# Minibinder recognition of Glutaredoxin 3

The target is Glutaredoxin 3: MSWVMMTKPGCNYCTKAKALLKSNNISFSVSDHDTPEKVQRFKDAGYTTFPQIFHDGVRIGGFDDLEQYLEV

The starting binder is: GLPIVIDLRIDRDDNIEFEIFMNKRLVRSNPRYRRIEREIYRLAREARGKSKAERRRIARRIIRLFRELFRIARAA

The two are predicted to dock like this:
Amino acid sequence: MSWVMMTKPGCNYCTKAKALLKSNNISFSVSDHDTPEKVQRFKDAGYTTFPQIFHDGVRIGGFDDLEQYLEV
Amino acid sequence: GLPIVIDLRIDRDDNIEFEIFMNKRLVRSNPRYRRIEREIYRLAREARGKSKAERRRIARRIIRLFRELFRIARAA
């Protein structure tokens, strides 16, 4: 099972999501979108906001979605 | 692309919304994909009109079935 987070620099909700995963003892990988080209590819893929969080291939969404997912 | 893609959303009332996309060749290769998908939709229908606690229990069952789809696909 794996967790992946799509992030960008300076993203407040990305920081909050990382903290939430860490507090739940969840290991995760980060795909950081730190260039304009990477951000454009993110948008071209149909995503609009950061972070985007995936668990074992299931797209969970952003920070608020992660909070709700972990409550279930 | 990926053989299975799932978008999931769970709201504060534990209502579960999702979309399941499965590659046609994958689905034809093993009847378990369609059987699991049918059970997921059956559970989603069962959750309508249930209490919040029961909807949460059903959501956990649906999430386990999502993981089963990926497990079968990885083993193939």

All structures here are predicted, and every verdict on binding rests on a score computed from them, not on measurement.

## 1. p.Ile6Asp, p.Leu8Trp and p.Ile63Tyr

The mutant combining p.Ile6Asp, p.Leu8Trp and p.Ile63Tyr is far inferior by the score to the starting binder, which remains the parent sequence. Binder Ile6 and Leu8, in strand 1, normally cover target Val58 and hydrogen-bond to target Arg59, backbone to backbone. Binder Leu8 and Ile63 also meet target Tyr69. The mutant cannot be placed reliably, perhaps because a charge and two bulky rings fit this nonpolar patch poorly.

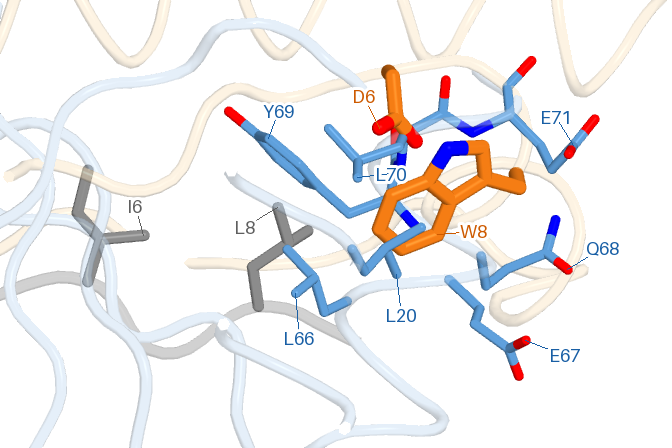
Edits p.Leu8Trp and p.Ile6Asp are overlaid on the parent pose near target Gln68, Tyr69 and Leu70, with old side chains gray, new ones orange and target residues blue. Dashes in these pictures mark polar contacts in a single prediction; a bond that most other predictions lack is treated as absent in the text.

## 2. p.Lys24Gln and p.Phe70Ala

With p.Lys24Gln and p.Phe70Ala, binding is far less likely, by the model. Binder Lys24 lies in a loop without a steady partner, whereas Phe70, in helix 3, rests against target Gly57 and Val58. Losing the ring is the likelier reason that no dependable complex emerges, though the edits are not separated.

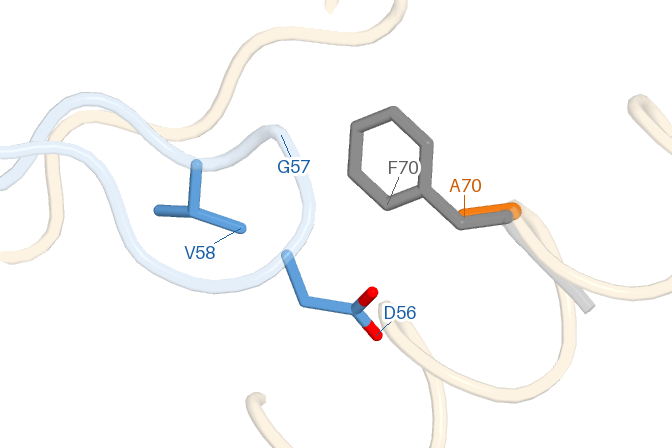
Edit p.Phe70Ala is superimposed on the parent pose beside target Asp56, Gly57 and Val58.

## 3. p.Ala59Pro and p.Arg74Glu

The pair p.Ala59Pro and p.Arg74Glu scores far below the parent sequence. In binder helix 3, Ala59 grazes target Val72 and Arg74 forms a salt bridge with target Asp56. Proline may distort the helix, and glutamate may repel the aspartate; either could explain the mutant's uncertain placement.

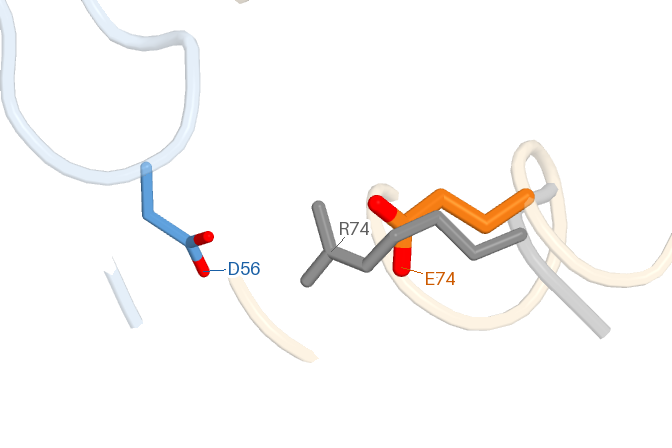
Edit p.Arg74Glu appears on the parent pose with target Asp56.

## 4. p.Arg67Ser

Alone, p.Arg67Ser makes binding far less likely, by the model. Binder Arg67, in helix 3, only brushes target Met1, His55, Asp56 and Tyr69, yet serine leaves no convincing docking arrangement. The long cationic side chain apparently matters more than these light contacts suggest.

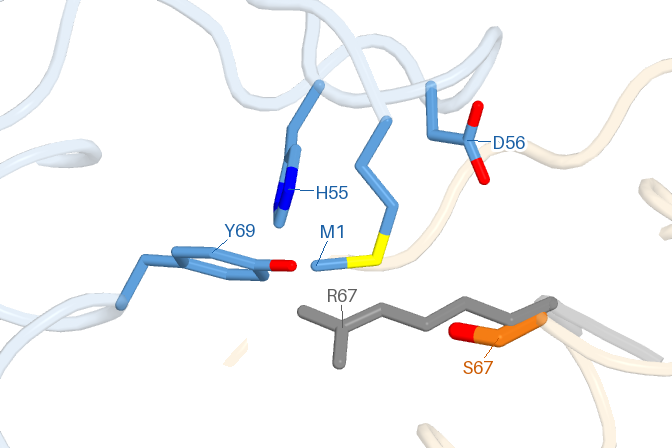
Edit p.Arg67Ser is laid over the parent pose among target Met1, His55, Asp56 and Tyr69.

## 5. p.Arg67Tyr

The p.Arg67Tyr mutant is also far inferior by the score. Its position on the target is again unresolved. Since neither a small polar residue nor a large aromatic one replaces arginine, charge or flexible reach may be what counts.

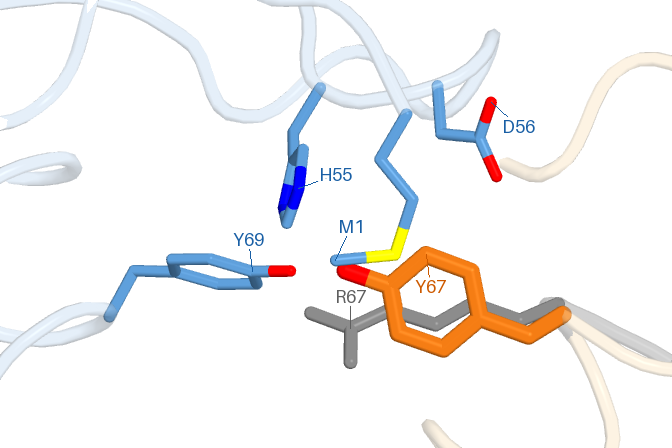
Edit p.Arg67Tyr is set on the parent pose near target Met1, His55, Asp56 and Tyr69.

## 6. p.Asp7Glu, p.Arg67Tyr and p.Arg74Ala

Combining p.Asp7Glu, p.Arg67Tyr and p.Arg74Ala gives a far inferior score. The edits lengthen the binder acid paired with target Arg59 and remove the charge facing target Asp56, and no reliable complex results. Tyrosine at binder position 67 is damaging by itself, so the other edits cannot be judged.

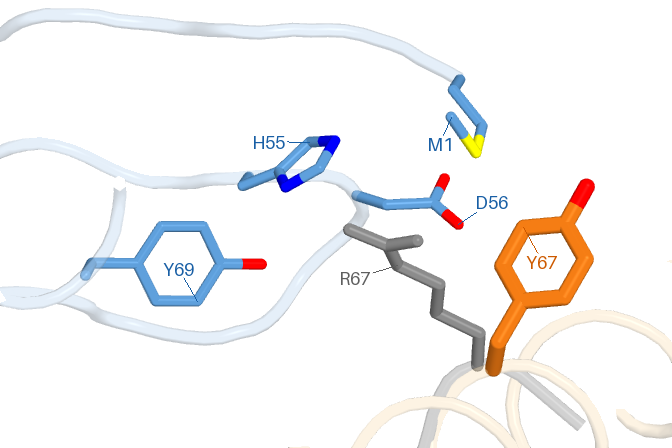
This mutant's p.Arg67Tyr is overlaid on the parent pose by target Met1, His55, Asp56 and Tyr69.

## 7. p.Asp14Phe

The p.Asp14Phe mutant is more likely to bind, by the model, and becomes the parent sequence. In binder strand 2, a hydrogen bond to target Gln68 gives way to a ring lying against target Glu71 and Val72. Binder Ile6 gains a backbone hydrogen bond with target Gly57, and binder Ile63 reaches target Val72, while binder Arg56 loses its packing against target Glu71 and Val72. Covering nonpolar surface here seems worth more than the former polar contact.

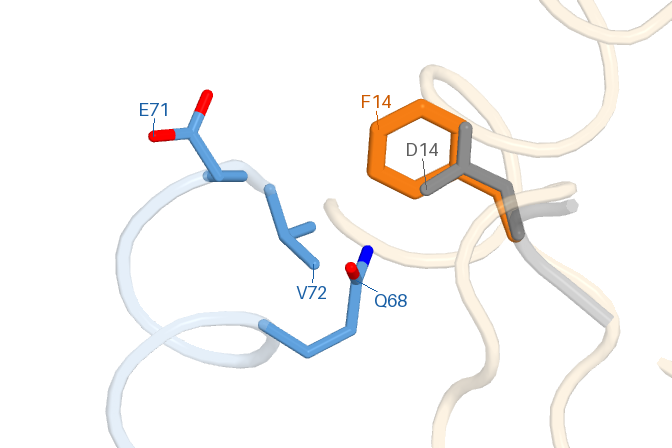
Edit p.Asp14Phe is shown with target Gln68, Glu71 and Val72.

## 8. p.Met22Glu and p.Ile63Leu

Together, p.Met22Glu and p.Ile63Leu are superior by the score, and both enter the parent sequence. Binder position 22, in strand 2, has no lasting target contact before or after, and binder Leu63 meets target Tyr69 and Val72 as isoleucine does. The contacts do not explain the gain.

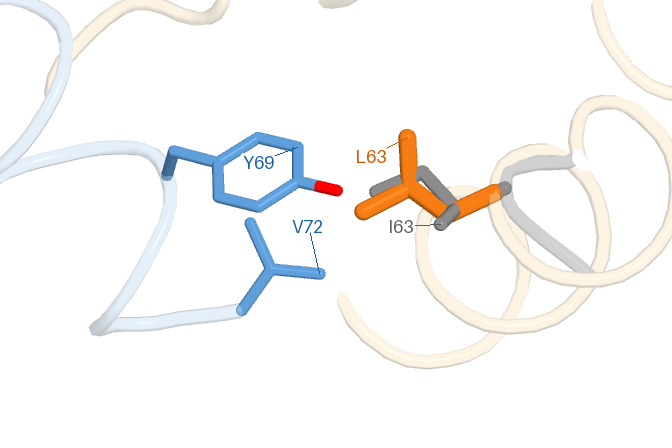
Edit p.Ile63Leu faces target Tyr69 and Val72.

## 9. p.Val5Asp

With p.Val5Asp, the design is far less likely to bind, by the model. Binder Val5 lightly touches target Gly57 and Arg59; aspartate retains only the touch on glycine. Aspartate favors strands much less than valine does, so it may unsettle strand 1, which pairs with the target.

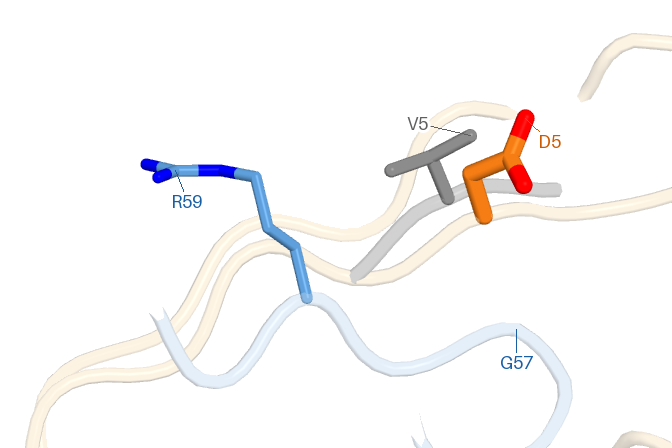
Edit p.Val5Asp is drawn with target Gly57 and Arg59.

## 10. p.Leu2Phe, p.Phe14Trp and p.Arg56Tyr

The mutant carrying p.Leu2Phe, p.Phe14Trp and p.Arg56Tyr is far inferior by the score. Each new binder ring finds a partner: Phe2 meets target Phe54 and Gly57, Trp14 covers target Glu71 and Val72, and Tyr56 reaches target Val72 while keeping the hydrogen bond to the Glu71 backbone. However, binder Ile10 loses target Val72, and binder Arg67 loses its packing against target Met1. Crowding around the valine is a possible cause.

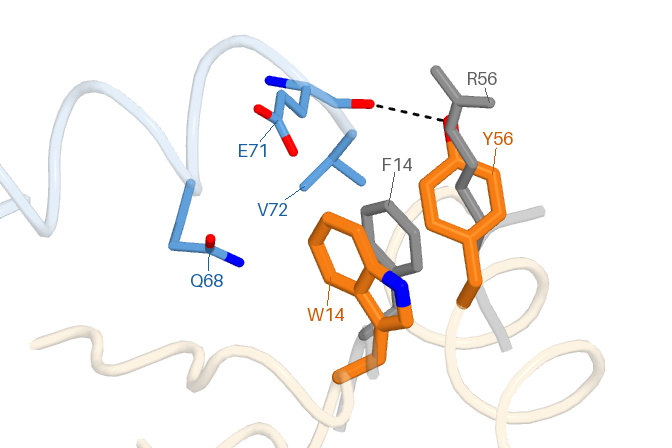
Edits p.Phe14Trp and p.Arg56Tyr appear with target Gln68, Glu71 and Val72.

## 11. p.Leu63Ile and p.Phe66Leu

Edits p.Leu63Ile and p.Phe66Leu leave the score essentially unchanged, and the parent sequence stands. In binder helix 3, Ile63 keeps target Tyr69 and Val72, while the smaller Leu66 largely withdraws from target Val58. Binder Arg67 moves from target Met1 to His55 and Asp56, forming a salt bridge with the latter, but binder Ile6 loses its bond to target Gly57. Gains and losses may cancel.

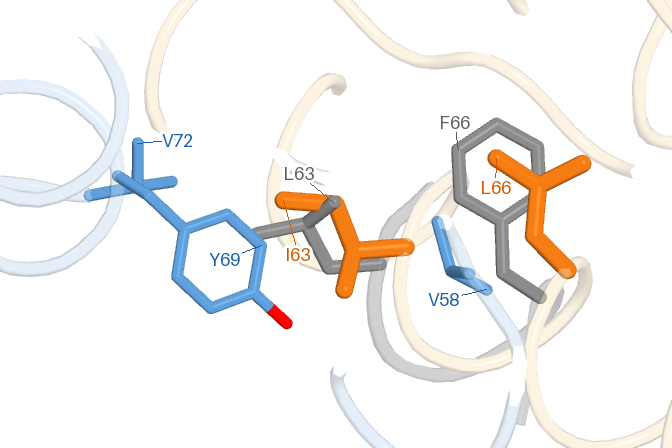
Edits p.Leu63Ile and p.Phe66Leu are shown beside target Val58, Tyr69 and Val72.

## 12. p.Leu63Tyr and p.Phe70Arg

Introducing p.Leu63Tyr and p.Phe70Arg makes binding far less likely, by the model. In the parent sequence, binder Leu63 sits against target Tyr69 and Val72, and binder Phe70 against target Asp56 and Gly57. The mutant has no trustworthy placement, possibly reflecting excess bulk at one site and a lost ring at the other.

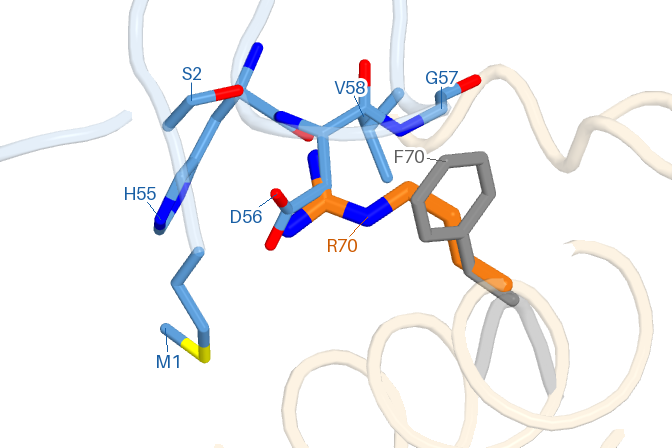
Edit p.Phe70Arg is superimposed on the parent pose near target His55, Asp56, Gly57 and Val58.

## 13. p.Phe21Arg, p.Phe66Leu and p.Arg74Ala

The combination p.Phe21Arg, p.Phe66Leu and p.Arg74Ala scores about level with the parent sequence and is not retained. Binder Leu66, Arg67 and Ile6 shift their contacts as in mutant 11, which points to the shared p.Phe66Leu as the cause. Binder positions 21 and 74 have no steady partners before or after, so the original Arg74 salt bridge appears dispensable in this background.

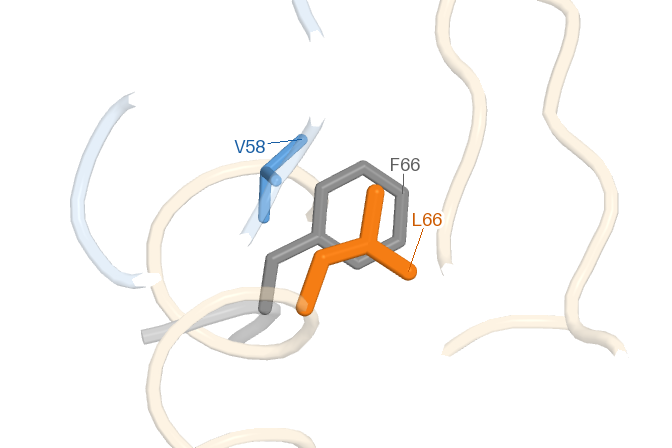
Edit p.Phe66Leu is drawn next to target Val58.

## 14. p.Leu8Met and p.Arg67Lys

The p.Leu8Met and p.Arg67Lys mutant is inferior by the score. Binder Met8 preserves the contacts with target Val58, Arg59 and Tyr69, binder Lys67 still meets target Met1, and binder Arg9 even gains a salt bridge to target Asp65. These contacts leave the decline unexplained, and neither edit can be singled out.

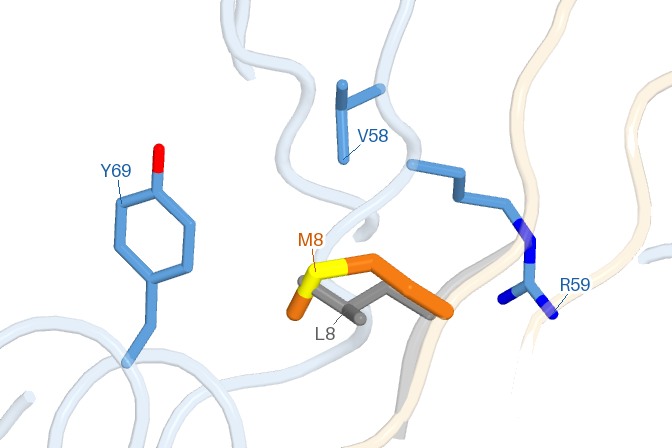
Edit p.Leu8Met appears among target Val58, Arg59 and Tyr69.

## 15. p.Phe21Arg, p.Leu63Ile and p.Phe66Leu

With p.Phe21Arg, p.Leu63Ile and p.Phe66Leu, binding is more likely, by the model, and all three pass into the parent sequence. The contact changes repeat those of mutant 11, including the salt bridge from binder Arg67 to target Asp56. The only sequence difference from that mutant is binder Arg21, in strand 2, which makes no persistent target contact. Its benefit is presumably indirect and depends on context, since mutant 13 carries it without gain.

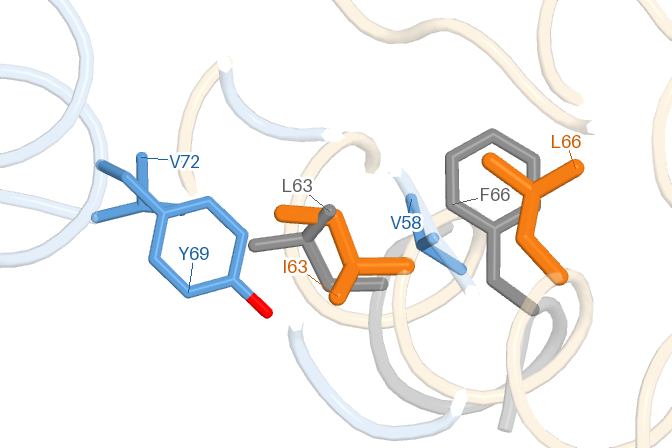
Edits p.Leu63Ile and p.Phe66Leu face target Val58, Tyr69 and Val72.

## 16. p.Asp7Leu

The single edit p.Asp7Leu yields an inferior score. Leucine in binder strand 1 still lies against target Arg59 but cannot form aspartate's salt bridge, suggesting that this position needs charge complementarity more than nonpolar contact.

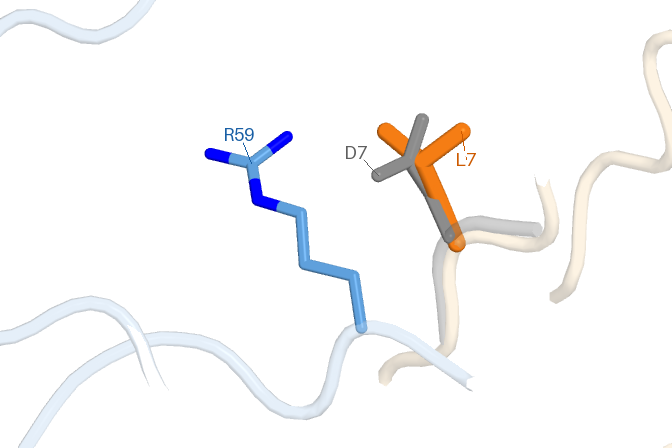
Edit p.Asp7Leu is shown with target Arg59.

## 17. p.Phe70Arg

On its own, p.Phe70Arg leaves the design less likely to bind, by the model. Binder Arg70 keeps contact with target Gly57 but loses target Asp56, despite their opposite charges. A flat ring probably covers this target loop better than a flexible cation does.

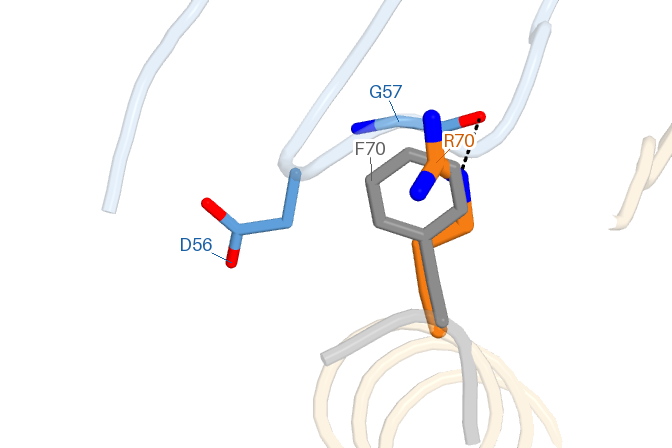
Edit p.Phe70Arg lies beside target Asp56 and Gly57.

## 18. p.Asp11Asn, p.Arg12Glu and p.Phe14Pro

The mutant with p.Asp11Asn, p.Arg12Glu and p.Phe14Pro is far inferior by the score. In the parent sequence, binder Asp11 hydrogen-bonds through its backbone to target Gln68, binder Arg12 skims that residue, and binder Phe14 covers target Glu71 and Val72. No clear binding mode survives. Proline removes the aromatic surface and may deform strand 2, although the charge changes could contribute.

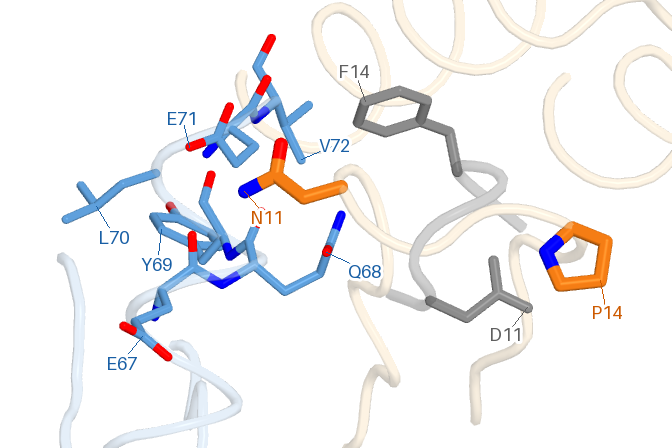
Edits p.Phe14Pro and p.Asp11Asn are overlaid on the parent pose along target Glu67 to Val72.

## What the target asks of a binder

Mutant 15 is the best of the series and far superior by the score to the start, from which it differs by p.Asp14Phe, p.Phe21Arg, p.Met22Glu and p.Phe66Leu. Its interface is predicted with confidence.

Its sequence is: GLPIVIDLRIDRDFNIEFEIRENKRLVRSNPRYRRIEREIYRLAREARGKSKAERRRIARRIIRLLRELFRIARAA

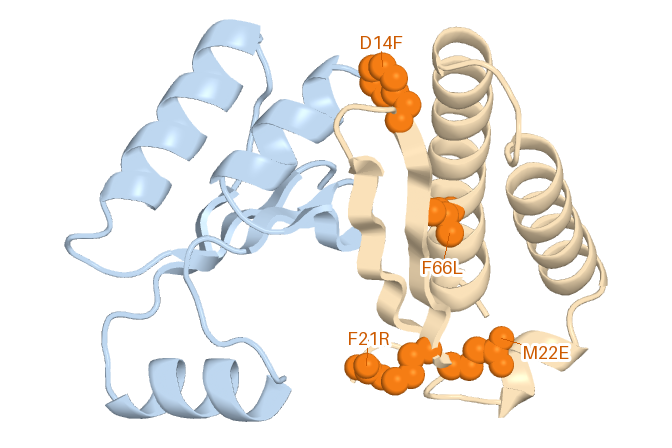
The final complex shows the target in pale blue and the binder in pale orange, with side chains that differ from the start as orange spheres.

The predictions favor a binder strand paired with the target backbone at Arg59. Along it, aliphatic Ile6, Leu8 and Ile10 together cover target Val58, Tyr69 and Val72, acidic Asp7 pairs with target Arg59, and the Asp11 backbone bonds to target Gln68. On the next binder strand, Phe14 is preferred to aspartate against target Glu71 and Val72.

In binder helix 3, the favored arrangement has isoleucine or leucine at 63 against target Tyr69 and Val72, arginine at 67 beside target His55 and Asp56, and phenylalanine at 70 over target Asp56 and Gly57. Binder Arg56 and Arg60 hydrogen-bond to the target's terminal backbone. Binder Arg21, Glu22 and Leu66 are supported only in combinations.

The predictions disfavor aspartate at binder position 5, leucine at 7, serine or tyrosine at 67, and arginine at 70. Evidence from combined edits also cautions against prolines in the contacting helix or strands and against larger aromatic residues where the interface is already filled.